Editing a minibinder against cysteine dioxygenase

The starting design is a 65-residue minibinder with two helices and two strands, and modelling finds no reliable way to seat it on its target, cysteine dioxygenase from an unclassified Microcoleus. All structures and binding effects described here are computed, with none measured.

Target sequence: MHNPDLNSFLMKLKKCLVLNDYLDVMKNTSFSDINFGSYIHFQKNGYTRNSIIRTNEFELILICWMNDQQSAIHDHGDSECIMVCLNGKLSENRYIFSNNQKAEAINVDALVKIFSKTLAQFDISHINNKLGIHEIININSDYSISLHLYIPYMDTSVSYKPVLNFFE

Starting binder: SKKKKFKKLMKKYNLSPEDLKGGMFIHFPESDEDDDKVQVLINTENLSGETLKKIIDILAELFPQ

Backbone model:
């Protein structure tokens, strides 16, 4: 095994049975000891998603963010998402759907921001569609890198783009 | 398509994309045949009452029912 610390971490994930097992592994791993270098890739036209492993039970990806890059507001389908900031600094803006009488009258969803949280190195965040939807923004002056665990792997998700994106 | 009609309605109601910053988000399906599956989110905290009224009128024309 040419990457024993990564392989050991992956084996711990493969032994998990329930959400709390995955949360415990992610919280108790010393990520500074793991070399993710072979999965690191940056590009100017948007953040990258770099698959480390996909099983029938979960998917693990590395996301690399250059300065000013961010995700759209998106959901997670039927999956749990546990994310860890490995390098740099990220902002998570989390939203829930609210009952808005005017929006319900025209069959659209209204959002309420429930928090904006800074994720520094090794901070963890957990989301699923019951907890809300979110966007992730690189707020570091340079790059950021995050690790994302989906349980199960994510077949579908809905991304919502700002209206401005359709007028360029 | 719904995307094209939305853009025309923005002009009709004198509504700029900047008026919607942080307040309106759209998922357009990949196929125009799925126009009934357009999903719209609004964040009323970032919209003026005047802008919200225009959005409601635009969406009523975009999704007549």
């Amino acid at each position: 095994m040419h990457n024993p610390d990564l392989n050991s971490f992956l084996m711990k994930l493969k032994k998990c049975l329930v959400l709390n097992d995955y949360l415990d592994v992610m919280k108790n791993t010393s990520f500074s000891d793991i070399n993710f270098g072979s999965y690191i890739h940056f590009q100017k036209n948007g953040y990258t998603r770099n698959s480390i492993i996909r099983t029938n039970e979960f998917e693990l990806i590395l996301i690399c963010w250059m300065n000013d890059q961010q995700s759209a507001i998106h959901d997670h389908g039927d999956s749990e998402c546990i994310m860890v900031c490995l390098n740099g600094k990220l902002s998570e803006n989390r939203y829930i759907f609210s009952n808005n009488q005017k929006a319900e009258a025209i069959n659209v969803d209204a959002l309420v921001k429930i928090f904006s949280k800074t994720l520094a190195q090794f901070d963890i965040s957990h989301i699923n569609n019951k907890l809300g939807i979110h966007e992730i923004i690189n707020i570091n002056s340079d790059y950021s890198i995050s690790l994302h665990l989906y349980i199960p792997y994510m077949d579908t998700s809905v991304s919502y783009k700002p209206v401005l994106n359709f007028f360029e | 398509s719904k995307k094209k009609k939305f853009k025309k309605l923005m002009k009709k109601y004198n509504l700029s994309p900047e008026d919607l910053k942080g307040g309106m988000f759209i998922h357009f399906p990949e196929s125009d045949e799925d126009d009934d599956k357009v999903q719209v989110l609004i964040n009323t905290e970032n919209l003026s009452g005047e802008t919200l009224k225009k959005i409601i009128d635009i969406l009523a024309e975009l999704f007549p029912q």

Each candidate is made from the working design, the best so far, and compared with it. Edited residues always belong to the binder.

1. Can I order E18→F with L41→P without expecting to lose binding? No, predicted binding drops. Neither version settles on the target, so contacts cannot explain the loss. Proline lacks a backbone NH and may disrupt the second strand, though the new phenylalanine in the loop could also be responsible.

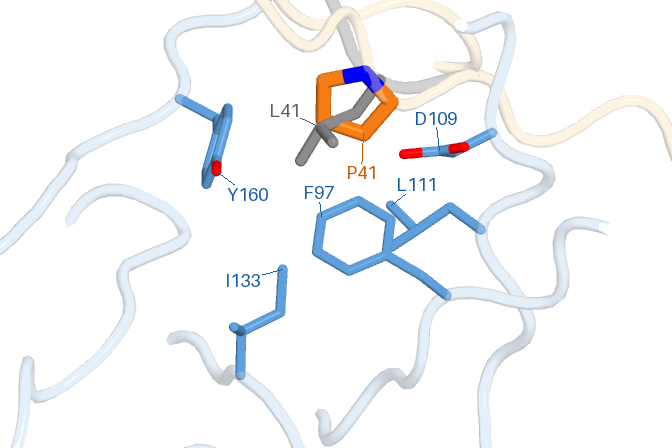
L41→P with target F97, D109, L111, I133 and Y160; in the close-ups, old side chains are gray, new ones orange and target residues blue. Throughout, dashed lines are the polar contacts of just the one model drawn; the text goes by what most predictions agree on, which may be fewer bonds.

2. Is the candidate with K7→G, E18→R, F25→T and L59→P a gain or a loss? Seemingly a loss in predicted binding. Its placement is still uncertain. Glycine and proline tend to destabilize helices, and here one lands in each, while the first strand loses an aromatic ring. No single edit can be blamed.

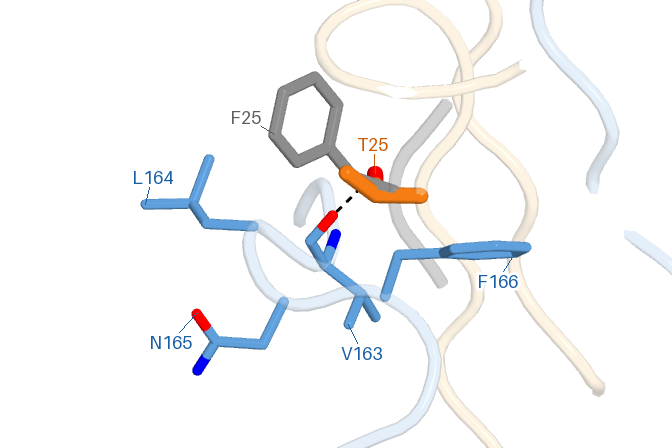
F25→T with target V163, L164, N165 and F166, the old binder overlaid on the new pose.

3. Does the binder bind better with F6→Q and M10→L? No, it is predicted to bind about the same. Both edits lie in the first helix, one adding polarity and the other staying hydrophobic. Neither version has a dependable interface, so this says little about what those positions prefer.

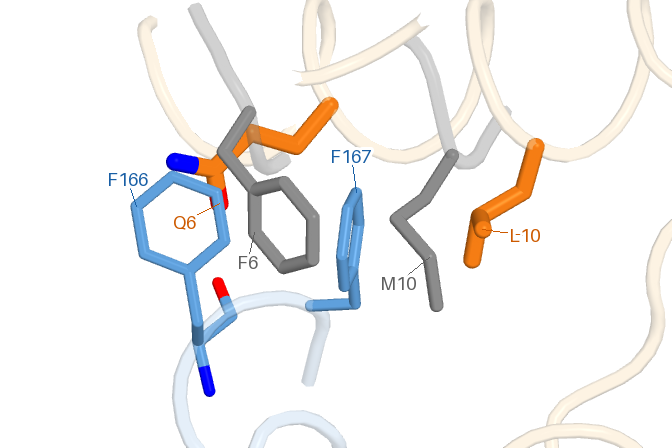
F6→Q and M10→L with target F166 and F167, the old binder overlaid on the new pose.

4. Should I expect Q39→N to change binding? No, the prediction stays about level. This second-strand edit keeps the amide and shortens its reach by one carbon, and the binder remains without a clear position.

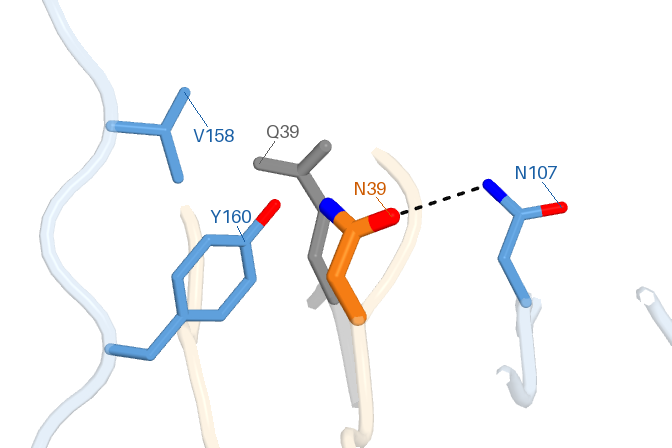
Q39→N with target N107, V158 and Y160.

5. Can I make F25→D and L41→F without a penalty? No, computed binding falls. One strand trades a ring for a charge that is poorly suited to strands, and the other takes on a bulkier hydrophobe. Either could hurt, and there are no trustworthy contacts to decide between them.

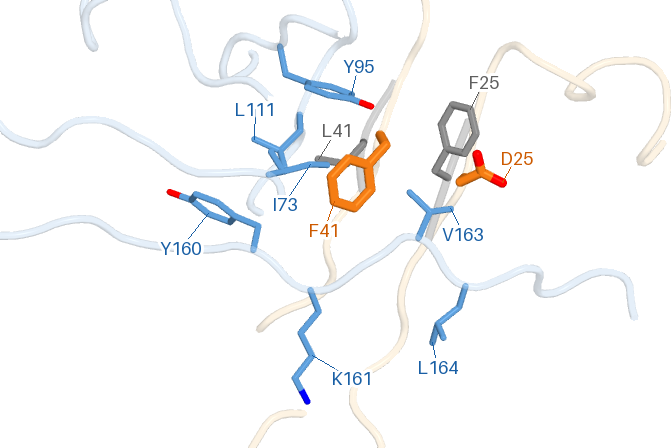
L41→F and F25→D with target I73, Y95, L111, Y160, K161, V163 and L164, the old binder overlaid on the new pose.

6. Would you call Q39→Y a gain or a loss? Seemingly neither, as the prediction is a wash. A large aromatic side chain here does no more to settle the binder than the small amide did.

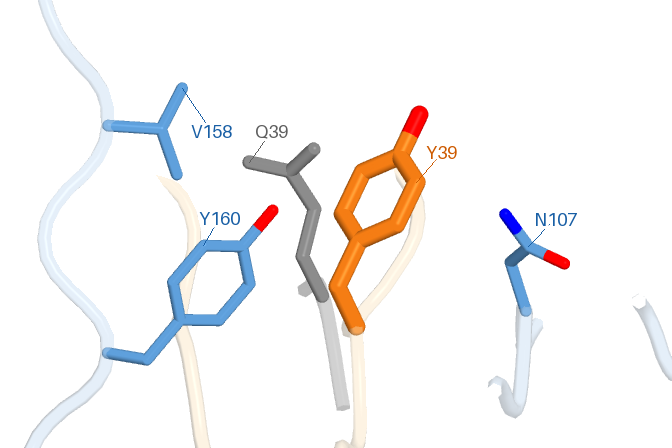
Q39→Y with target N107, V158 and Y160.

7. Does binding improve with E18→D and I42→A? No, modelled binding is about the same. The loop keeps its negative charge, and the second strand loses hydrophobic bulk. With the binder still unplaced, that is weak evidence that the bulk is dispensable.

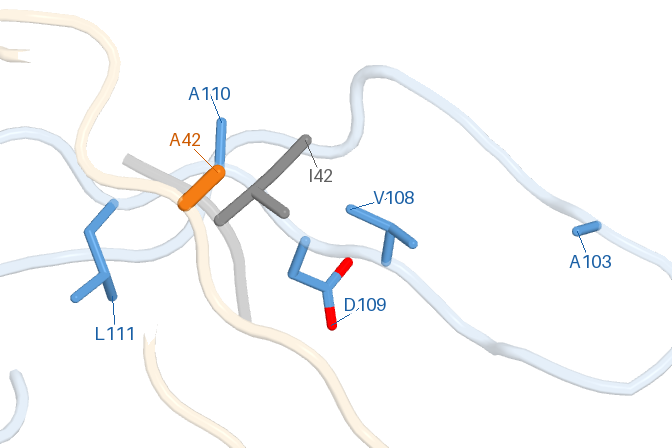
I42→A with target A103, V108, D109, A110 and L111.

8. Should I expect I26→Q to leave binding intact or change it? Change it, for the worse, by prediction. No firm contacts are available for comparison, but this lone edit suggests that position 26 in the first strand prefers a branched hydrophobe to a polar amide.

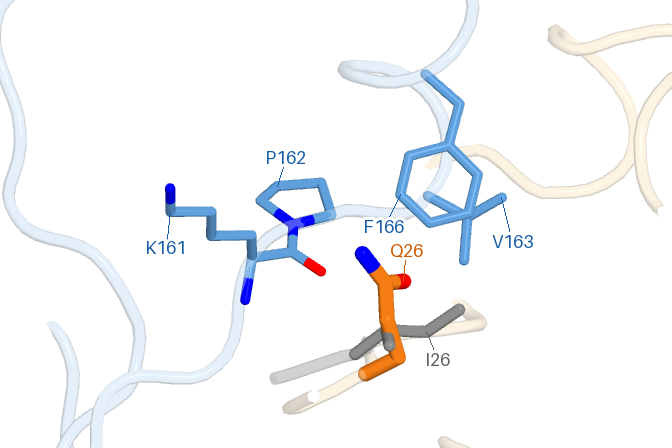
I26→Q with target K161, P162, V163 and F166.

9. Can I order F28→L with V40→E and expect binding to hold? No, predicted binding declines. A loop loses its aromatic ring, and a strand-friendly valine gives way to a charge. The pose remains unresolved, and the two effects cannot be separated.

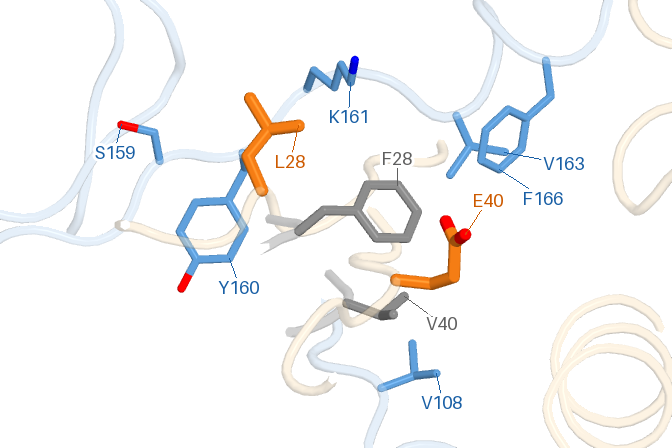
V40→E and F28→L with target V108, S159, Y160, K161, V163 and F166.

10. Is M24→F with L41→E a gain or a loss? A loss, as computed, again without a reliable pose. Every candidate replacing L41 has fared worse, which hints that leucine suits this strand position, although each also carries another edit.

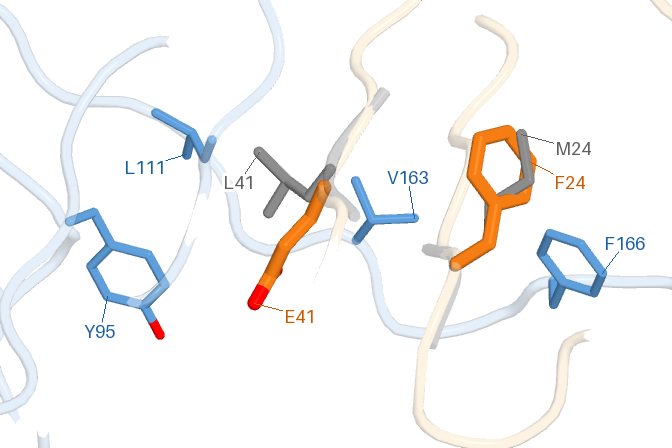
L41→E and M24→F with target Y95, L111, V163 and F166, the old binder overlaid on the new pose.

11. Does the binder bind better with V38→T? Yes, the predicted gain is large, and this becomes the working design. The binder now takes a definite position, with T38, in the loop just before the second strand, forming a backbone hydrogen bond to target N107. Threonine keeps valine's branched shape but swaps a methyl for a hydroxyl, which may suit a loop beside a polar residue. Valine could make a backbone bond too, so the contact does not fully explain the gain.

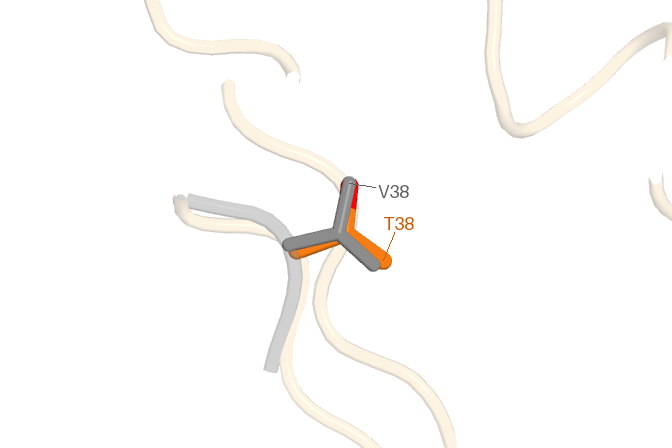
V38→T, with no target residue near enough to be drawn.

12. Should I expect F25→Q to leave binding intact or change it? Change it, and much for the worse in the model. In the working design, F25 rests against target I73, Y160, K161 and P162. With glutamine, the whole binder loses its defined position. That patch offers rings and aliphatic carbon, which a broad nonpolar face probably covers better than a flexible amide.

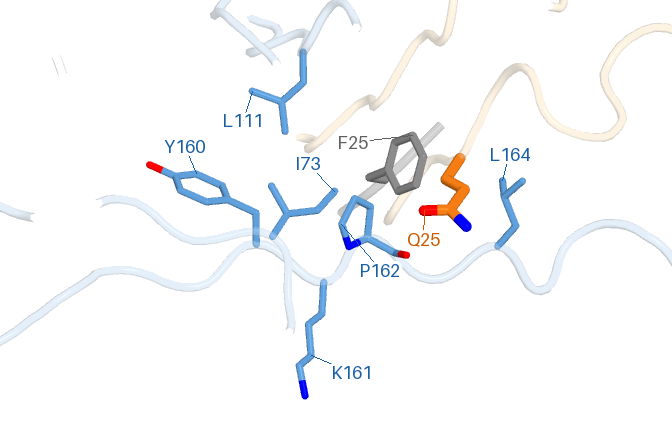
F25→Q with target I73, L111, Y160, K161, P162 and L164.

13. Can I make I26→V without losing binding? No, predicted binding drops. Valine keeps the backbone hydrogen bond to target K161 but loses isoleucine's packing against target V163 and F166. Being one carbon shorter, it seems unable to reach them. Together with the glutamine result, this suggests a need for both length and hydrophobicity.

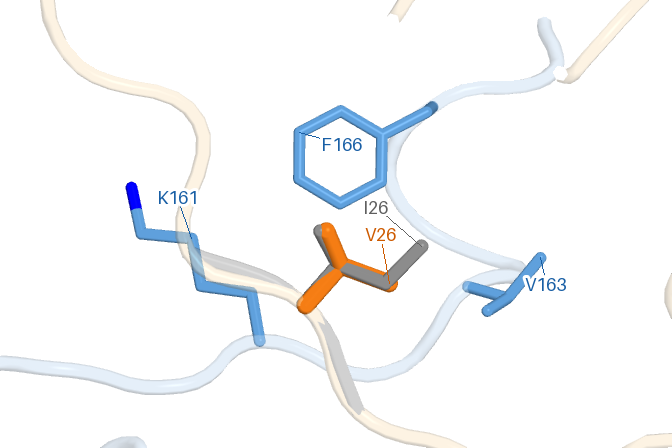
I26→V with target K161, V163 and F166.

14. Would F25→M be a gain or a loss? A large loss, by prediction. The binder again has no dependable pose in place of the one where F25 meets target I73, Y160, K161 and P162. Methionine is hydrophobic, so that property alone appears insufficient. The flat, rigid ring probably matters.

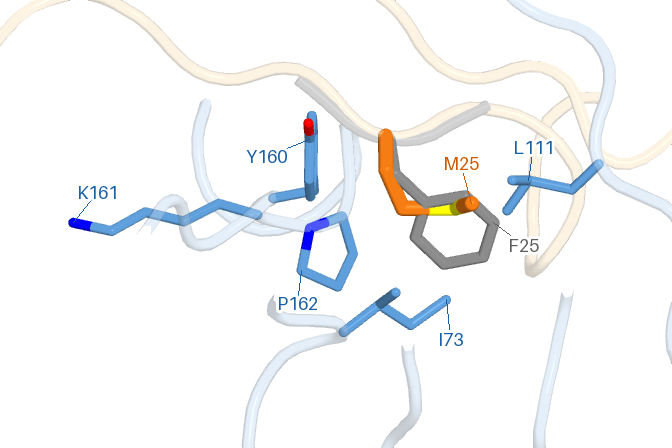
F25→M with target I73, L111, Y160, K161 and P162.

15. Does binding improve with K4→E and I42→L? Yes, modelled binding is better, and both edits enter the working design. L42 keeps the backbone hydrogen bonds to target D109 and L111 and adds packing against target V108, perhaps because leucine branches farther from the backbone. Position 4, in the first helix, has no consistent target contact either way, and binder M24 loses a backbone bond to target V163. The new packing is a plausible source of the gain, but neither edit is tested alone.

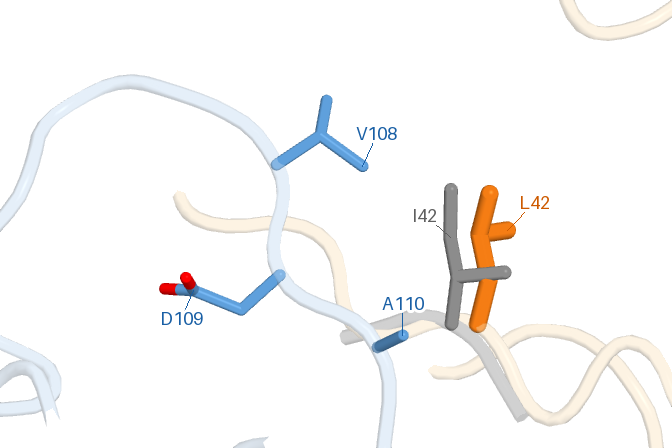
I42→L with target V108, D109 and A110.

16. Should I expect S1→M, F25→Y, Q39→K and I55→V together to change binding? Yes, for the better by prediction, and all four are carried forward. Y25 keeps an aromatic ring against the residues F25 now touches: target I73, L111, Y160, K161 and P162. K39 gives up glutamine's hydrogen bond to target Y160, but lies along target N107, D109 and Y160 and forms a salt bridge with D109. Lysine's long carbon chain and positive tip suit that mix. Positions 1 and 55 make no lasting target contact, and binder V40 stops packing against target V108. The salt bridge may help, though credit belongs to the group.

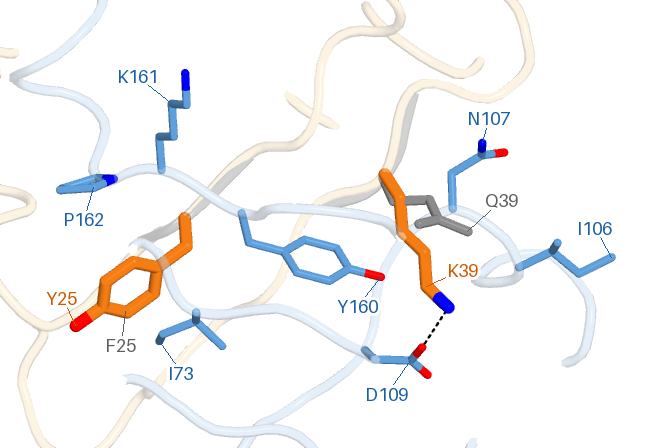
F25→Y and Q39→K with target I73, I106, N107, D109, Y160, K161 and P162.

17. Can I order Y25→R, T38→V, K39→Y and V40→I without a penalty? No, predicted binding falls sharply, and the binder can no longer be placed reliably. The candidate removes the ring at 25, reverses the helpful threonine edit and discards the charge that pairs with target D109. It also enlarges V40, whose backbone bonds to target N107 and D109 in the working design. Earlier single edits make the first two changes likely contributors, but the shares are unknown.

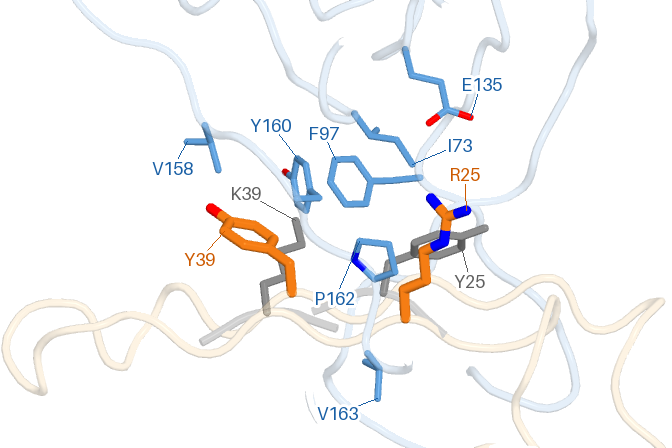
Y25→R and K39→Y with target I73, F97, E135, V158, Y160, P162 and V163.

18. Is K8→E a gain or a loss? Seemingly neither, with predicted binding about level, so K8 stays. Neither side chain keeps contact with the target from this spot in the first helix, which may be why reversing the charge matters little.

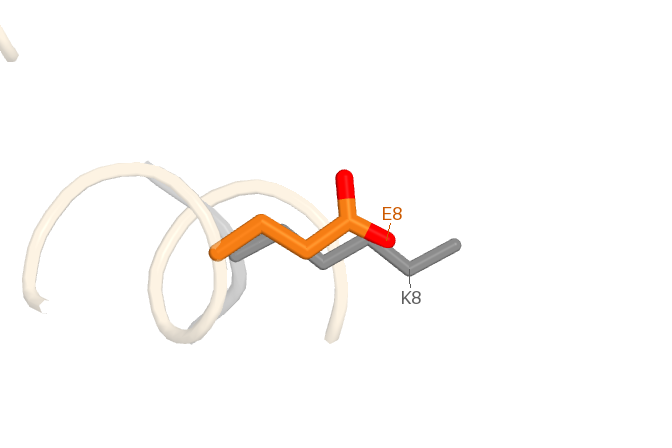
K8→E, with no target residue within drawing distance.

19. Does the binder bind better with N46→G? No, computed binding is worse, and N46 is retained. Neither residue engages the target consistently, so contacts do not account for the result. Glycine may loosen the loop following the second strand.

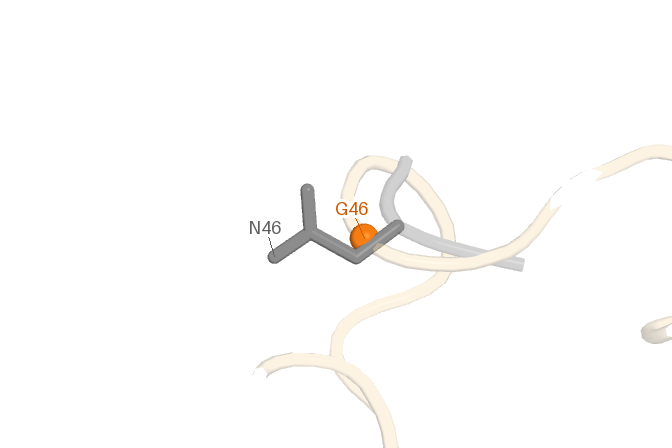
N46→G, with no target residue close enough to show.

The best design overall is candidate 16, which carries S1→M, K4→E, F25→Y, V38→T, Q39→K, I42→L and I55→V. It is predicted to bind far better than the start, with a confidently modelled interface.

Final binder: MKKEKFKKLMKKYNLSPEDLKGGMYIHFPESDEDDDKTKVLLNTENLSGETLKKVIDILAELFPQ

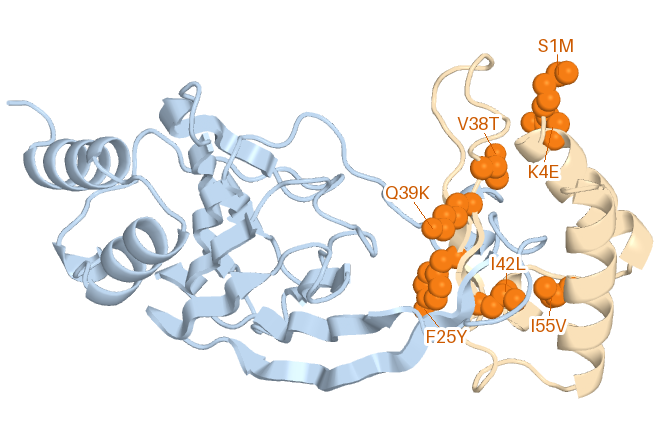
The final complex, with the target pale blue, the binder pale orange and side chains that differ from the start as orange spheres.

The predictions favor a binder that holds two stretches of this target through backbone hydrogen bonds. Along the first, binder V40 and L42 pair with target N107, D109 and L111, while binder D36 and T38 add bonds to N107. Threonine is strongly favored over valine at 38. Lysine at 39, which pairs with target D109, and leucine at 42, which touches target V108, each arrive in an improved combination. Binder L41 covers target F97, D109, L111 and Y160, and binder L59 and F63 also lie against V108.

Along the second stretch, binder I26 bonds to the backbone of target K161, and binder H27 to that of target S159. Position 25 appears to need an aromatic ring, phenylalanine or tyrosine, against target I73, L111 and Y160 through P162. Position 26 favors isoleucine's hydrophobic reach to target V163. Beyond it, target V163, L164, F166 and F167 offer a nonpolar surface covered by binder F6, M10, P17, L20, M24 and F28, along with K3 and K7.

The predictions argue against glutamine or methionine at 25, a shorter or polar side chain at 26, valine at 38 and glycine at 46. With less certainty, since these edits come in groups, they also discourage replacing L41, putting acidic residues at 25 or 40, and introducing proline into a strand or helix.